Designing a nanobody against a BppU N-terminal domain-containing protein

The starting design is a 124-residue nanobody that meets its target, a bacterial BppU N-terminal domain-containing protein, mainly through CDR1 and CDR3. All structures and effects described here come from computation, and none rests on a binding measurement.

Target sequence: MADTIRLVKGDAKPVVILTLTDESTDSALDVSPSGTTVSVRFRKANTDTLLSTINCTNVTNGTDGKVQFDFSGGILDNVDAGQYEGEVVVTTSGAGTQTVYELLSFRVRDNLT

Starting nanobody: QVQLQESGGGLVQAGGSLRLSCAASGRTFSLNVMGWFRQAPGKEREFVAAVSLIGGSTYYADSVKGRFTISRDNAKNTVFLQMNSLKPEDTAVYYCAGQRFSIFNFDEEDYDYWGKGTQVTVSS

A model of the two together, with the target as the first chain:
Amino acid sequence: MADTIRLVKGDAKPVVILTLTDESTDSALDVSPSGTTVSVRFRKANTDTLLSTINCTNVTNGTDGKVQFDFSGGILDNVDAGQYEGEVVVTTSGAGTQTVYELLSFRVRDNLT
Amino acid sequence: QVQLQESGGGLVQAGGSLRLSCAASGRTFSLNVMGWFRQAPGKEREFVAAVSLIGGSTYYADSVKGRFTISRDNAKNTVFLQMNSLKPEDTAVYYCAGQRFSIFNFDEEDYDYWGKGTQVTVSS
Repeated sequence: MADTIRLVKGDAKPVVILTLTDESTDSALDVSPSGTTVSVRFRKANTDTLLSTINCTNVTNGTDGKVQFDFSGGILDNVDAGQYEGEVVVTTSGAGTQTVYELLSFRVRDNLT
Repeated sequence: QVQLQESGGGLVQAGGSLRLSCAASGRTFSLNVMGWFRQAPGKEREFVAAVSLIGGSTYYADSVKGRFTISRDNAKNTVFLQMNSLKPEDTAVYYCAGQRFSIFNFDEEDYDYWGKGTQVTVSS
């Protein structure tokens, strides 16, 4: 449970902050370069169906590797309760795509009302 | 990874003060929130206080609000808990905890890193 982000069906929150890591240097991944995008490919666990590609924005200037996203735009409106995953993808213009090794884990519950 | 080490615990009389410290080491850049939980004998571990390492916002359990103050140093590697007007009910093992994701929650399930704890004993 410590690595699982808890979500409520129909919410636009929480705001999630990730700290991206450069494994080769064991430090924060600098995402400040122009043309760098960070996204989260959100899907129900154990399925092939992509539910959303969630765009991240930098929390500061990007040199600290901290990016944020939320579930605005109705991403959680029509999901079932259960386990979900997010694949973090970093793309830098002209340098290609980097998939972050560790998947984000989410647990969605129905709202109480 | 991240290691958390508490210090500053001890024995104090009711009405007294203590200051706890938590030093973080390792991949400290990955932490976004640090906080304190406590566990009294025979009870579940409960939230005490937290601080965002990005924006500096602080949060407190109702039972300690006004008596305890959480703070951090400018290097963002150390967090402090100033405990004033201590009561016997504050007797517990105090744990430092840290979150990688800034999901601002009071549940221990959302904290990824934990210290070994430091004992605080408040005598009457």

Numbering runs sequentially along each chain, without an antibody scheme. In CDR1, Arg27 forms salt bridges with target Glu23 and Asp26, Phe29 lies against the target's Thr19 to Ala28 stretch, and Asn32 hydrogen-bonds to target Ile17 and Lys66. Ile54 of CDR2 rests against target Ile17, Val59 and Lys66. In CDR3, Phe101 sits among target Ile5, Val16, Leu18 and Leu104, and Arg100 pairs with target Asp3 and Glu102. The binder's Asp107, Glu109 and Asp110 gather around target Arg6.

Every change is to the nanobody, and each mutant is made from, and compared with, the best design so far, called the current lead.

1. F29W/I54V/D112S is predicted to boost binding. Trp29 keeps phenylalanine's contacts with target Thr19, Thr21, Asp26, Ser27 and Ala28, using a larger ring. Val54 retains target Val59 and Lys66 but gives up Ile17. Ser112 hydrogen-bonds to target Asp3, where Asp112 had put one negative charge beside another. Relieving that repulsion plausibly helps, though the credit cannot be divided. All three changes enter the current lead.

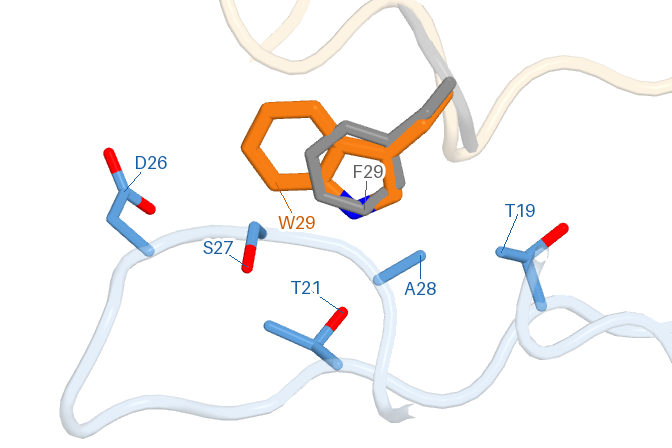
F29W beside target Thr19, Thr21, Asp26, Ser27 and Ala28, with the old side chain gray, the new one orange and target residues blue. These views use one predicted model apiece and draw its polar contacts as dashes; the discussion ignores those that don't recur across predictions.

2. S102D, in CDR3, is computed to be favorable. Like serine, the binder's Asp102 lies against target Ile17 and pairs with it backbone to backbone, while Trp29 gains a hydrogen bond to target Thr21. The unchanged local contacts leave the gain largely unexplained. Asp102 is carried forward.

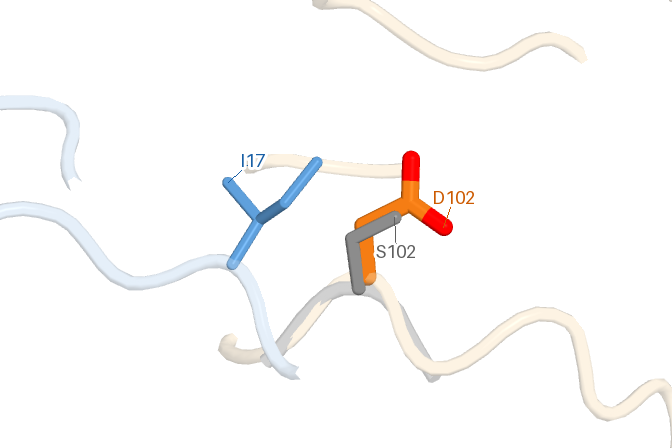
S102D beside target Ile17.

3. W29L/N32L/N105P is predicted to be severely damaging, and the mutant cannot be placed reliably on the target. In the lead, Trp29 covers the target's Thr21 to Ala28 loop, Asn32 hydrogen-bonds to target Thr19 and Lys66, and Asn105 only grazes target Arg6. Leucine side chains cannot form hydrogen bonds, and proline constrains CDR3, so any of these changes could be responsible. None is kept.

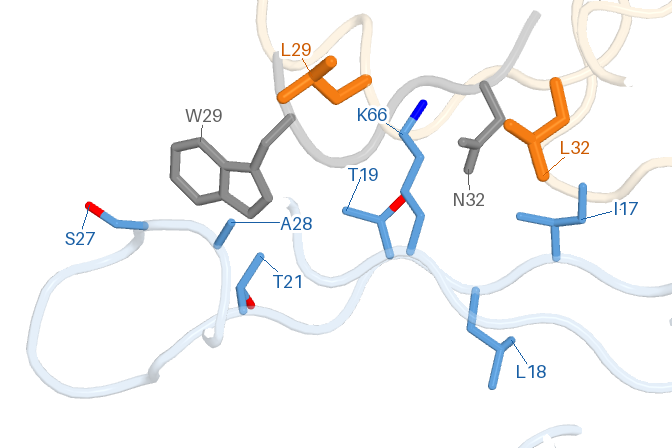
W29L and N32L near target Ile17, Thr19, Thr21, Ala28 and Lys66.

4. S30G/D102V/D110N is predicted to diminish binding sharply, again leaving no dependable model of the complex. The changes replace Ser30, which skims target Thr19, put a branched side chain against target Ile17, and remove the charge that pairs Asp110 with target Arg6. Their effects cannot be separated, and the lead stands.

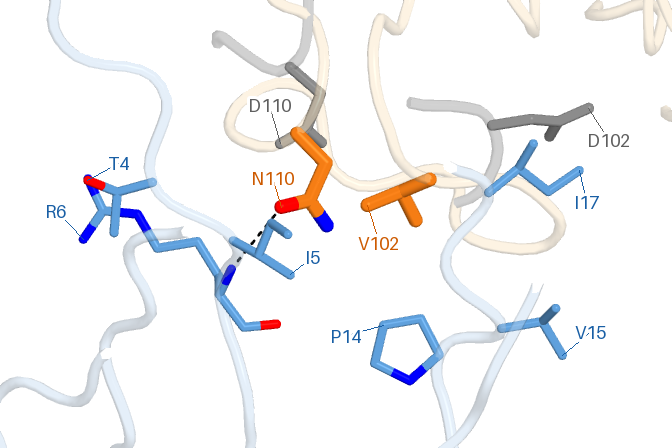
D102V and D110N near target Thr4, Arg6, Val15 and Ile17.

5. S30P is computed to be strongly unfavorable. Proline brushes target Thr19 just as serine does, and Asp107 even gains contact with target Arg6, so the contacts do not explain the loss. Proline's ring may restrict the CDR1 backbone next to Trp29. The change is dropped.

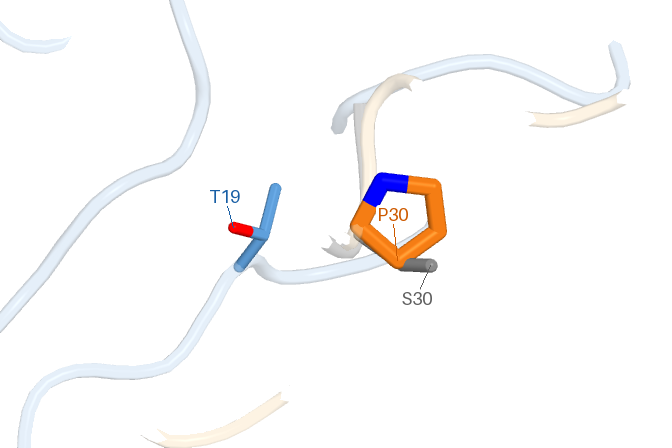
S30P beside target Thr19.

6. S30R is predicted to be advantageous. Where serine only skims target Thr19, the long arginine side chain reaches a hydrogen bond with target Thr21, and Val54 comes into contact with target Ile17. The extra reach probably helps, and a positive charge may suit this acidic target. Arg30 joins the current lead.

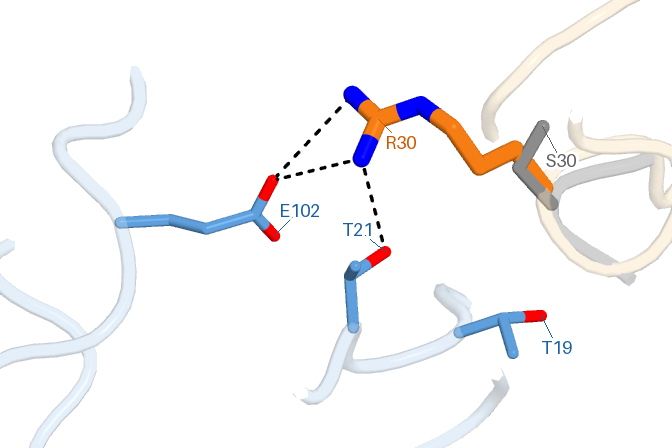
S30R with target Thr19, Thr21 and Glu102.

7. F106Y is predicted to be tolerated, with little effect either way. Neither ring makes lasting contact with the target from this CDR3 position, so the added hydroxyl apparently finds no partner there. The lead keeps Phe106.

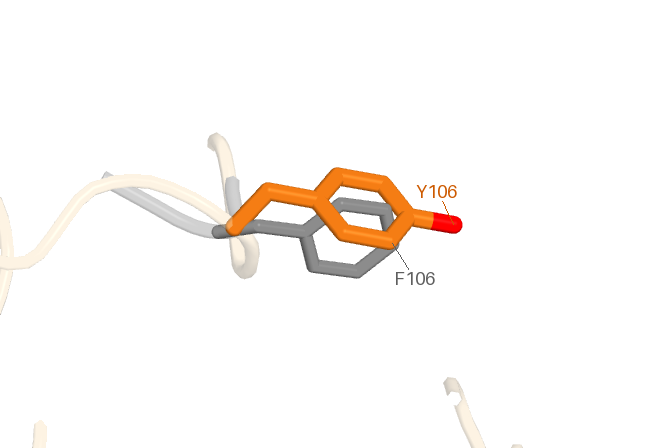
F106Y, with no target residue near enough to be drawn.

8. For W29L/D102L/N105D, the predicted loss of binding is large, and the placement becomes uncertain. Leu29 lacks the broad ring and the side-chain hydrogen bond that tryptophan offers the target's Thr21 loop. Leu102 replaces a small polar residue beside target Ile17, and Asp105 adds a charge where asparagine had glancing contact with target Arg6. W29L recurs from mutant 3, which makes it a suspect without isolating it. The mutant is discarded.

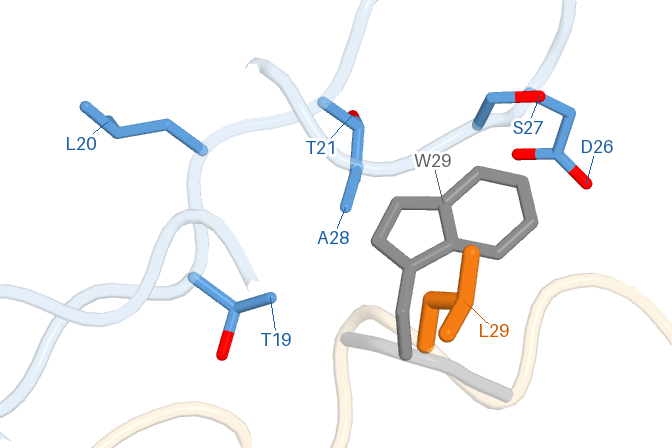
W29L with target Thr19, Thr21, Asp26, Ser27 and Ala28.

9. R100S is computed to be highly unfavorable. The binder's Arg100 forms a salt bridge with target Glu102, whereas serine makes only faint contact with target Asp3, Ile17 and Leu18. CDR1 contacts shift too: Trp29 loses its packing against target Thr21, and Asn32 trades a hydrogen bond to target Thr19 for one to the Ile17 backbone. A long, positive side chain seems important here, and Arg100 stays.

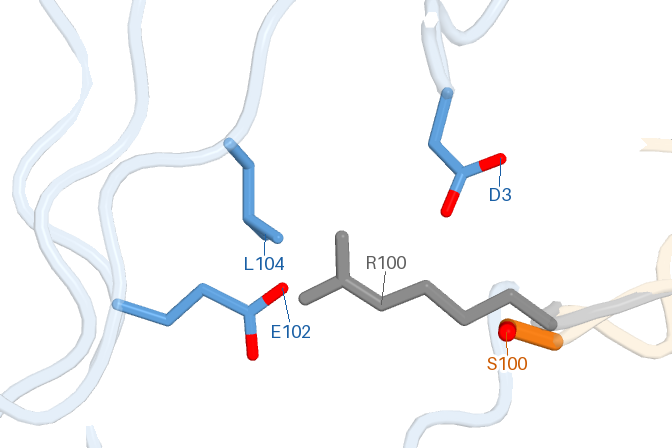
R100S with target Asp3, Glu102 and Leu104.

10. R27V/W29I/D102Y is predicted to be very damaging, and no trustworthy binding arrangement emerges. Valine cannot reproduce Arg27's salt bridges to target Glu23 and Asp26, isoleucine offers much less surface than Trp29, and tyrosine puts a bulky ring beside target Ile17. Each is a plausible cause, and the lead is unchanged.

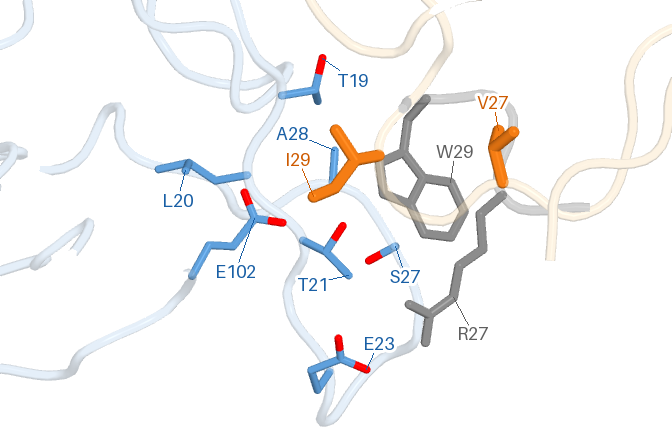
W29I and R27V, overlaid on the lead's pose, near target Thr19, Thr21, Glu23, Ser27 and Ala28.

11. W29Y is predicted to diminish binding greatly. Tyrosine still lies along target Thr21, Asp26, Ser27 and Ala28, and adds a hydrogen bond to Asp26. However, it loses tryptophan's packing against target Thr19 and its hydrogen bonds to Thr21 and Lys66. Arg30 also loses its hydrogen bond to Thr21, though it stays in contact. This single change suggests that the shape of the indole ring matters beyond simply being aromatic. Trp29 is retained.

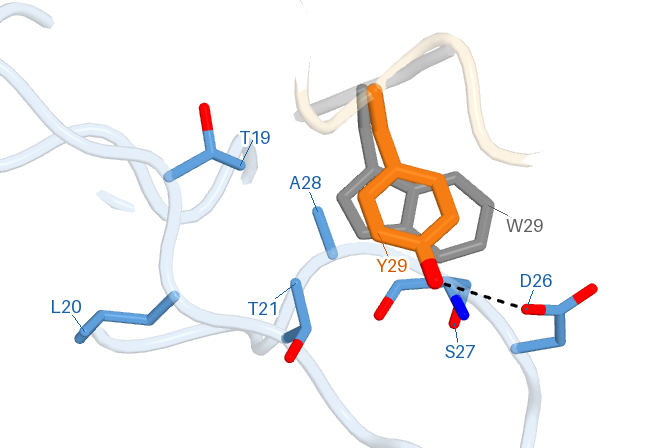
W29Y with target Thr19, Thr21, Asp26, Ser27 and Ala28.

12. R27G/R30K/S112G is computed to be markedly unfavorable, with the complex too uncertain to interpret. The glycines remove the side chains that link Arg27 to target Glu23 and Asp26, and Ser112 to target Asp3. Lys30 preserves the charge of Arg30, which hydrogen-bonds to target Thr21, but alters its geometry. As in mutant 10, losing Arg27 is a likely but unproven contributor. Nothing is carried forward.

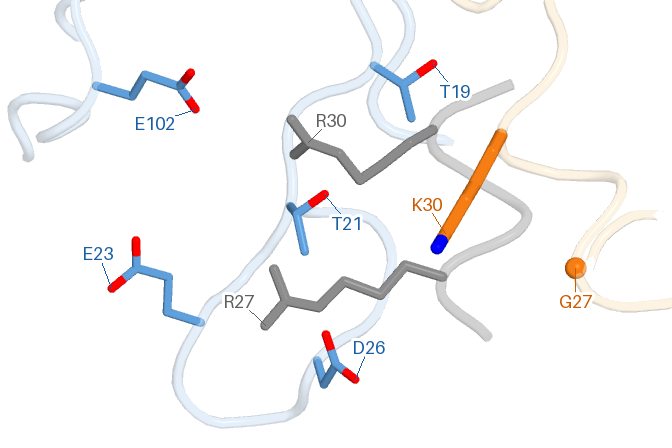
R30K and R27G near target Thr19, Thr21, Glu23 and Asp26.

13. D102N/F106Y/D110Q is predicted to boost binding. Asn102 remains against target Ile17, but the backbone pairing with that residue passes to Phe101. Gln110 exchanges aspartate's salt bridge with target Arg6 for a hydrogen bond to the backbone of target Thr4, while Asp107 and Glu109 still engage Arg6. Arg30 loses its hydrogen bond to target Thr21, so that bond is apparently dispensable. Tyr106 stays clear of the target and was neutral alone, which points to the two amides, perhaps because they reduce negative charge facing an acidic protein. This mutant becomes the current lead.

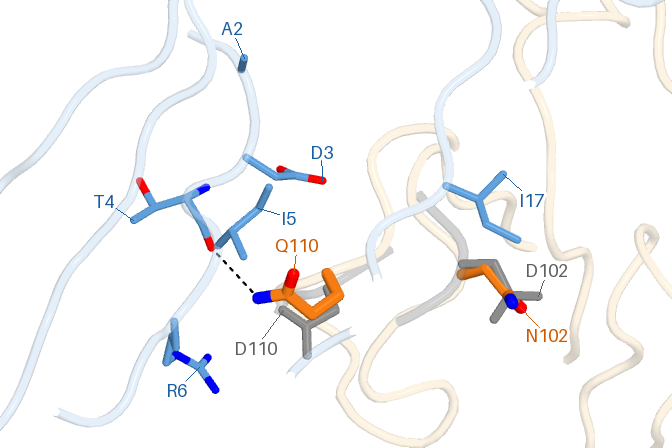
D102N and D110Q with target Asp3, Thr4, Arg6 and Ile17.

14. S112G is predicted to be tolerated, leaving binding about level. Serine's hydrogen bond to target Asp3 disappears, and glycine merely brushes target Ala2. That bond therefore seems to count for little, and any benefit of D112S in mutant 1 more likely came from removing a charge. The result also shifts suspicion in mutant 12 toward the CDR1 changes. The lead keeps Ser112.

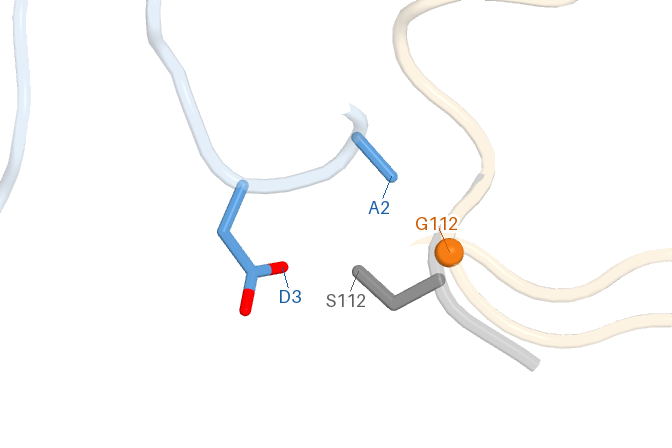
S112G beside target Ala2 and Asp3.

15. I103S is predicted to be heavily damaging. The binder's Ile103 fits against target Ile5, Pro14 and Val16, whereas serine reaches only Pro14. Elsewhere, Trp29 loses its hydrogen bond to target Thr21 and Val54 leaves target Ile17, and new contacts from the binder's Leu31, Asn32 and Val54 do not compensate. A small polar group probably leaves this hydrophobic patch poorly covered. Ile103 remains.

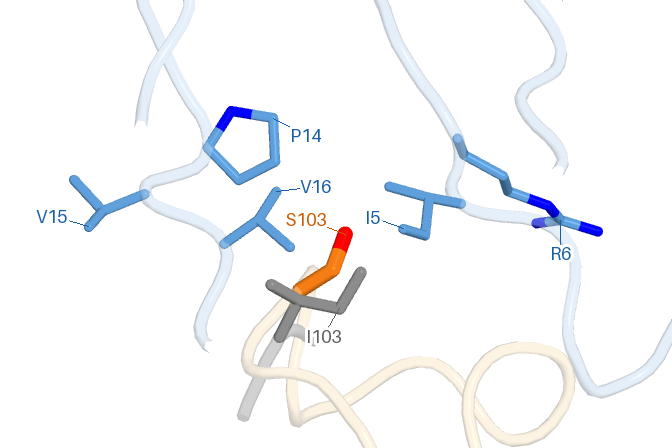
I103S with target Ile5, Pro14 and Val16.

16. Y111P is computed to be very unfavorable. Neither tyrosine nor proline holds a contact with the target, yet Phe101 loses its backbone pairing with target Ile17, Glu109 its salt bridge with target Arg6, and Val54 its contact with Ile17. The effect appears indirect, perhaps because proline distorts CDR3 or because the tyrosine ring supports the loop. The change is rejected.

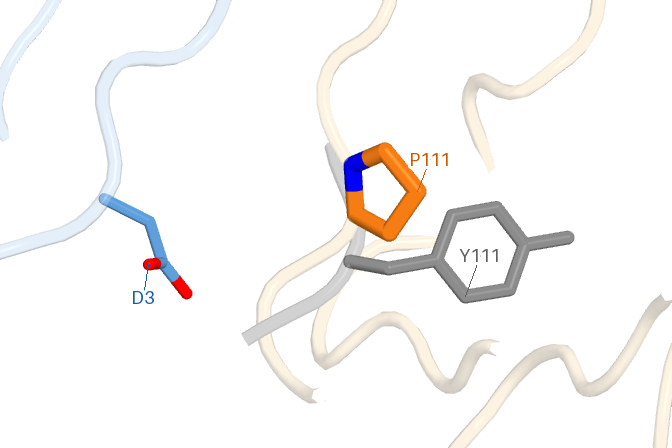
Y111P near target Asp3.

The best design overall is mutant 13, which carries F29W/S30R/I54V/S102N/F106Y/D110Q/D112S relative to the start. It is predicted to bind far better than the starting nanobody, and its interface is modelled with confidence.

Final nanobody: QVQLQESGGGLVQAGGSLRLSCAASGRTWRLNVMGWFRQAPGKEREFVAAVSLVGGSTYYADSVKGRFTISRDNAKNTVFLQMNSLKPEDTAVYYCAGQRFNIFNYDEEQYSYWGKGTQVTVSS

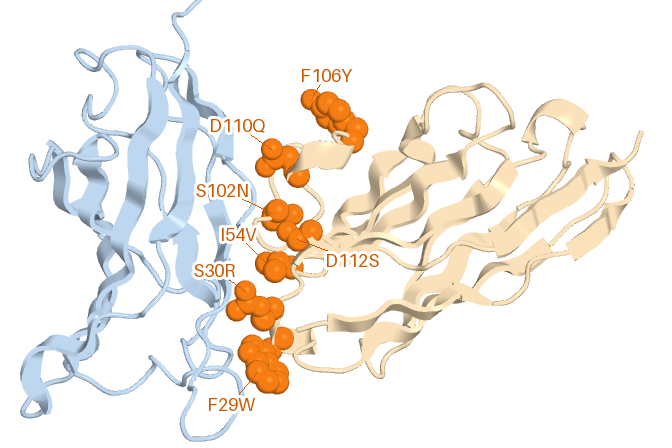
The whole final complex, with the target pale blue, the binder pale orange and side chains that differ from the start as orange spheres.

Against this target, the predictions favor an interface carried by CDR1 and CDR3. The clearest preferences are tryptophan at binder position 29, spread across the target's Thr19 to Ala28 stretch, arginine at 100, paired with target Glu102, and hydrophobic isoleucine at 103, against target Ile5, Pro14 and Val16. Arginine is also preferred to serine at 30. Phe101, Arg27, Asn32, Asp107 and Glu109 supply hydrophobic and polar contacts that look worth keeping, although none is tested alone.

The favored designs have a small polar residue at binder position 102, glutamine at 110 and an uncharged residue at 112, while 106 accepts phenylalanine or tyrosine. The predictions argue against tyrosine at 29, serine at 100 or 103, and proline at 30 or 111. Aliphatic residues at 29 and hydrophobic ones at 102 also look risky, though they appear only alongside other changes.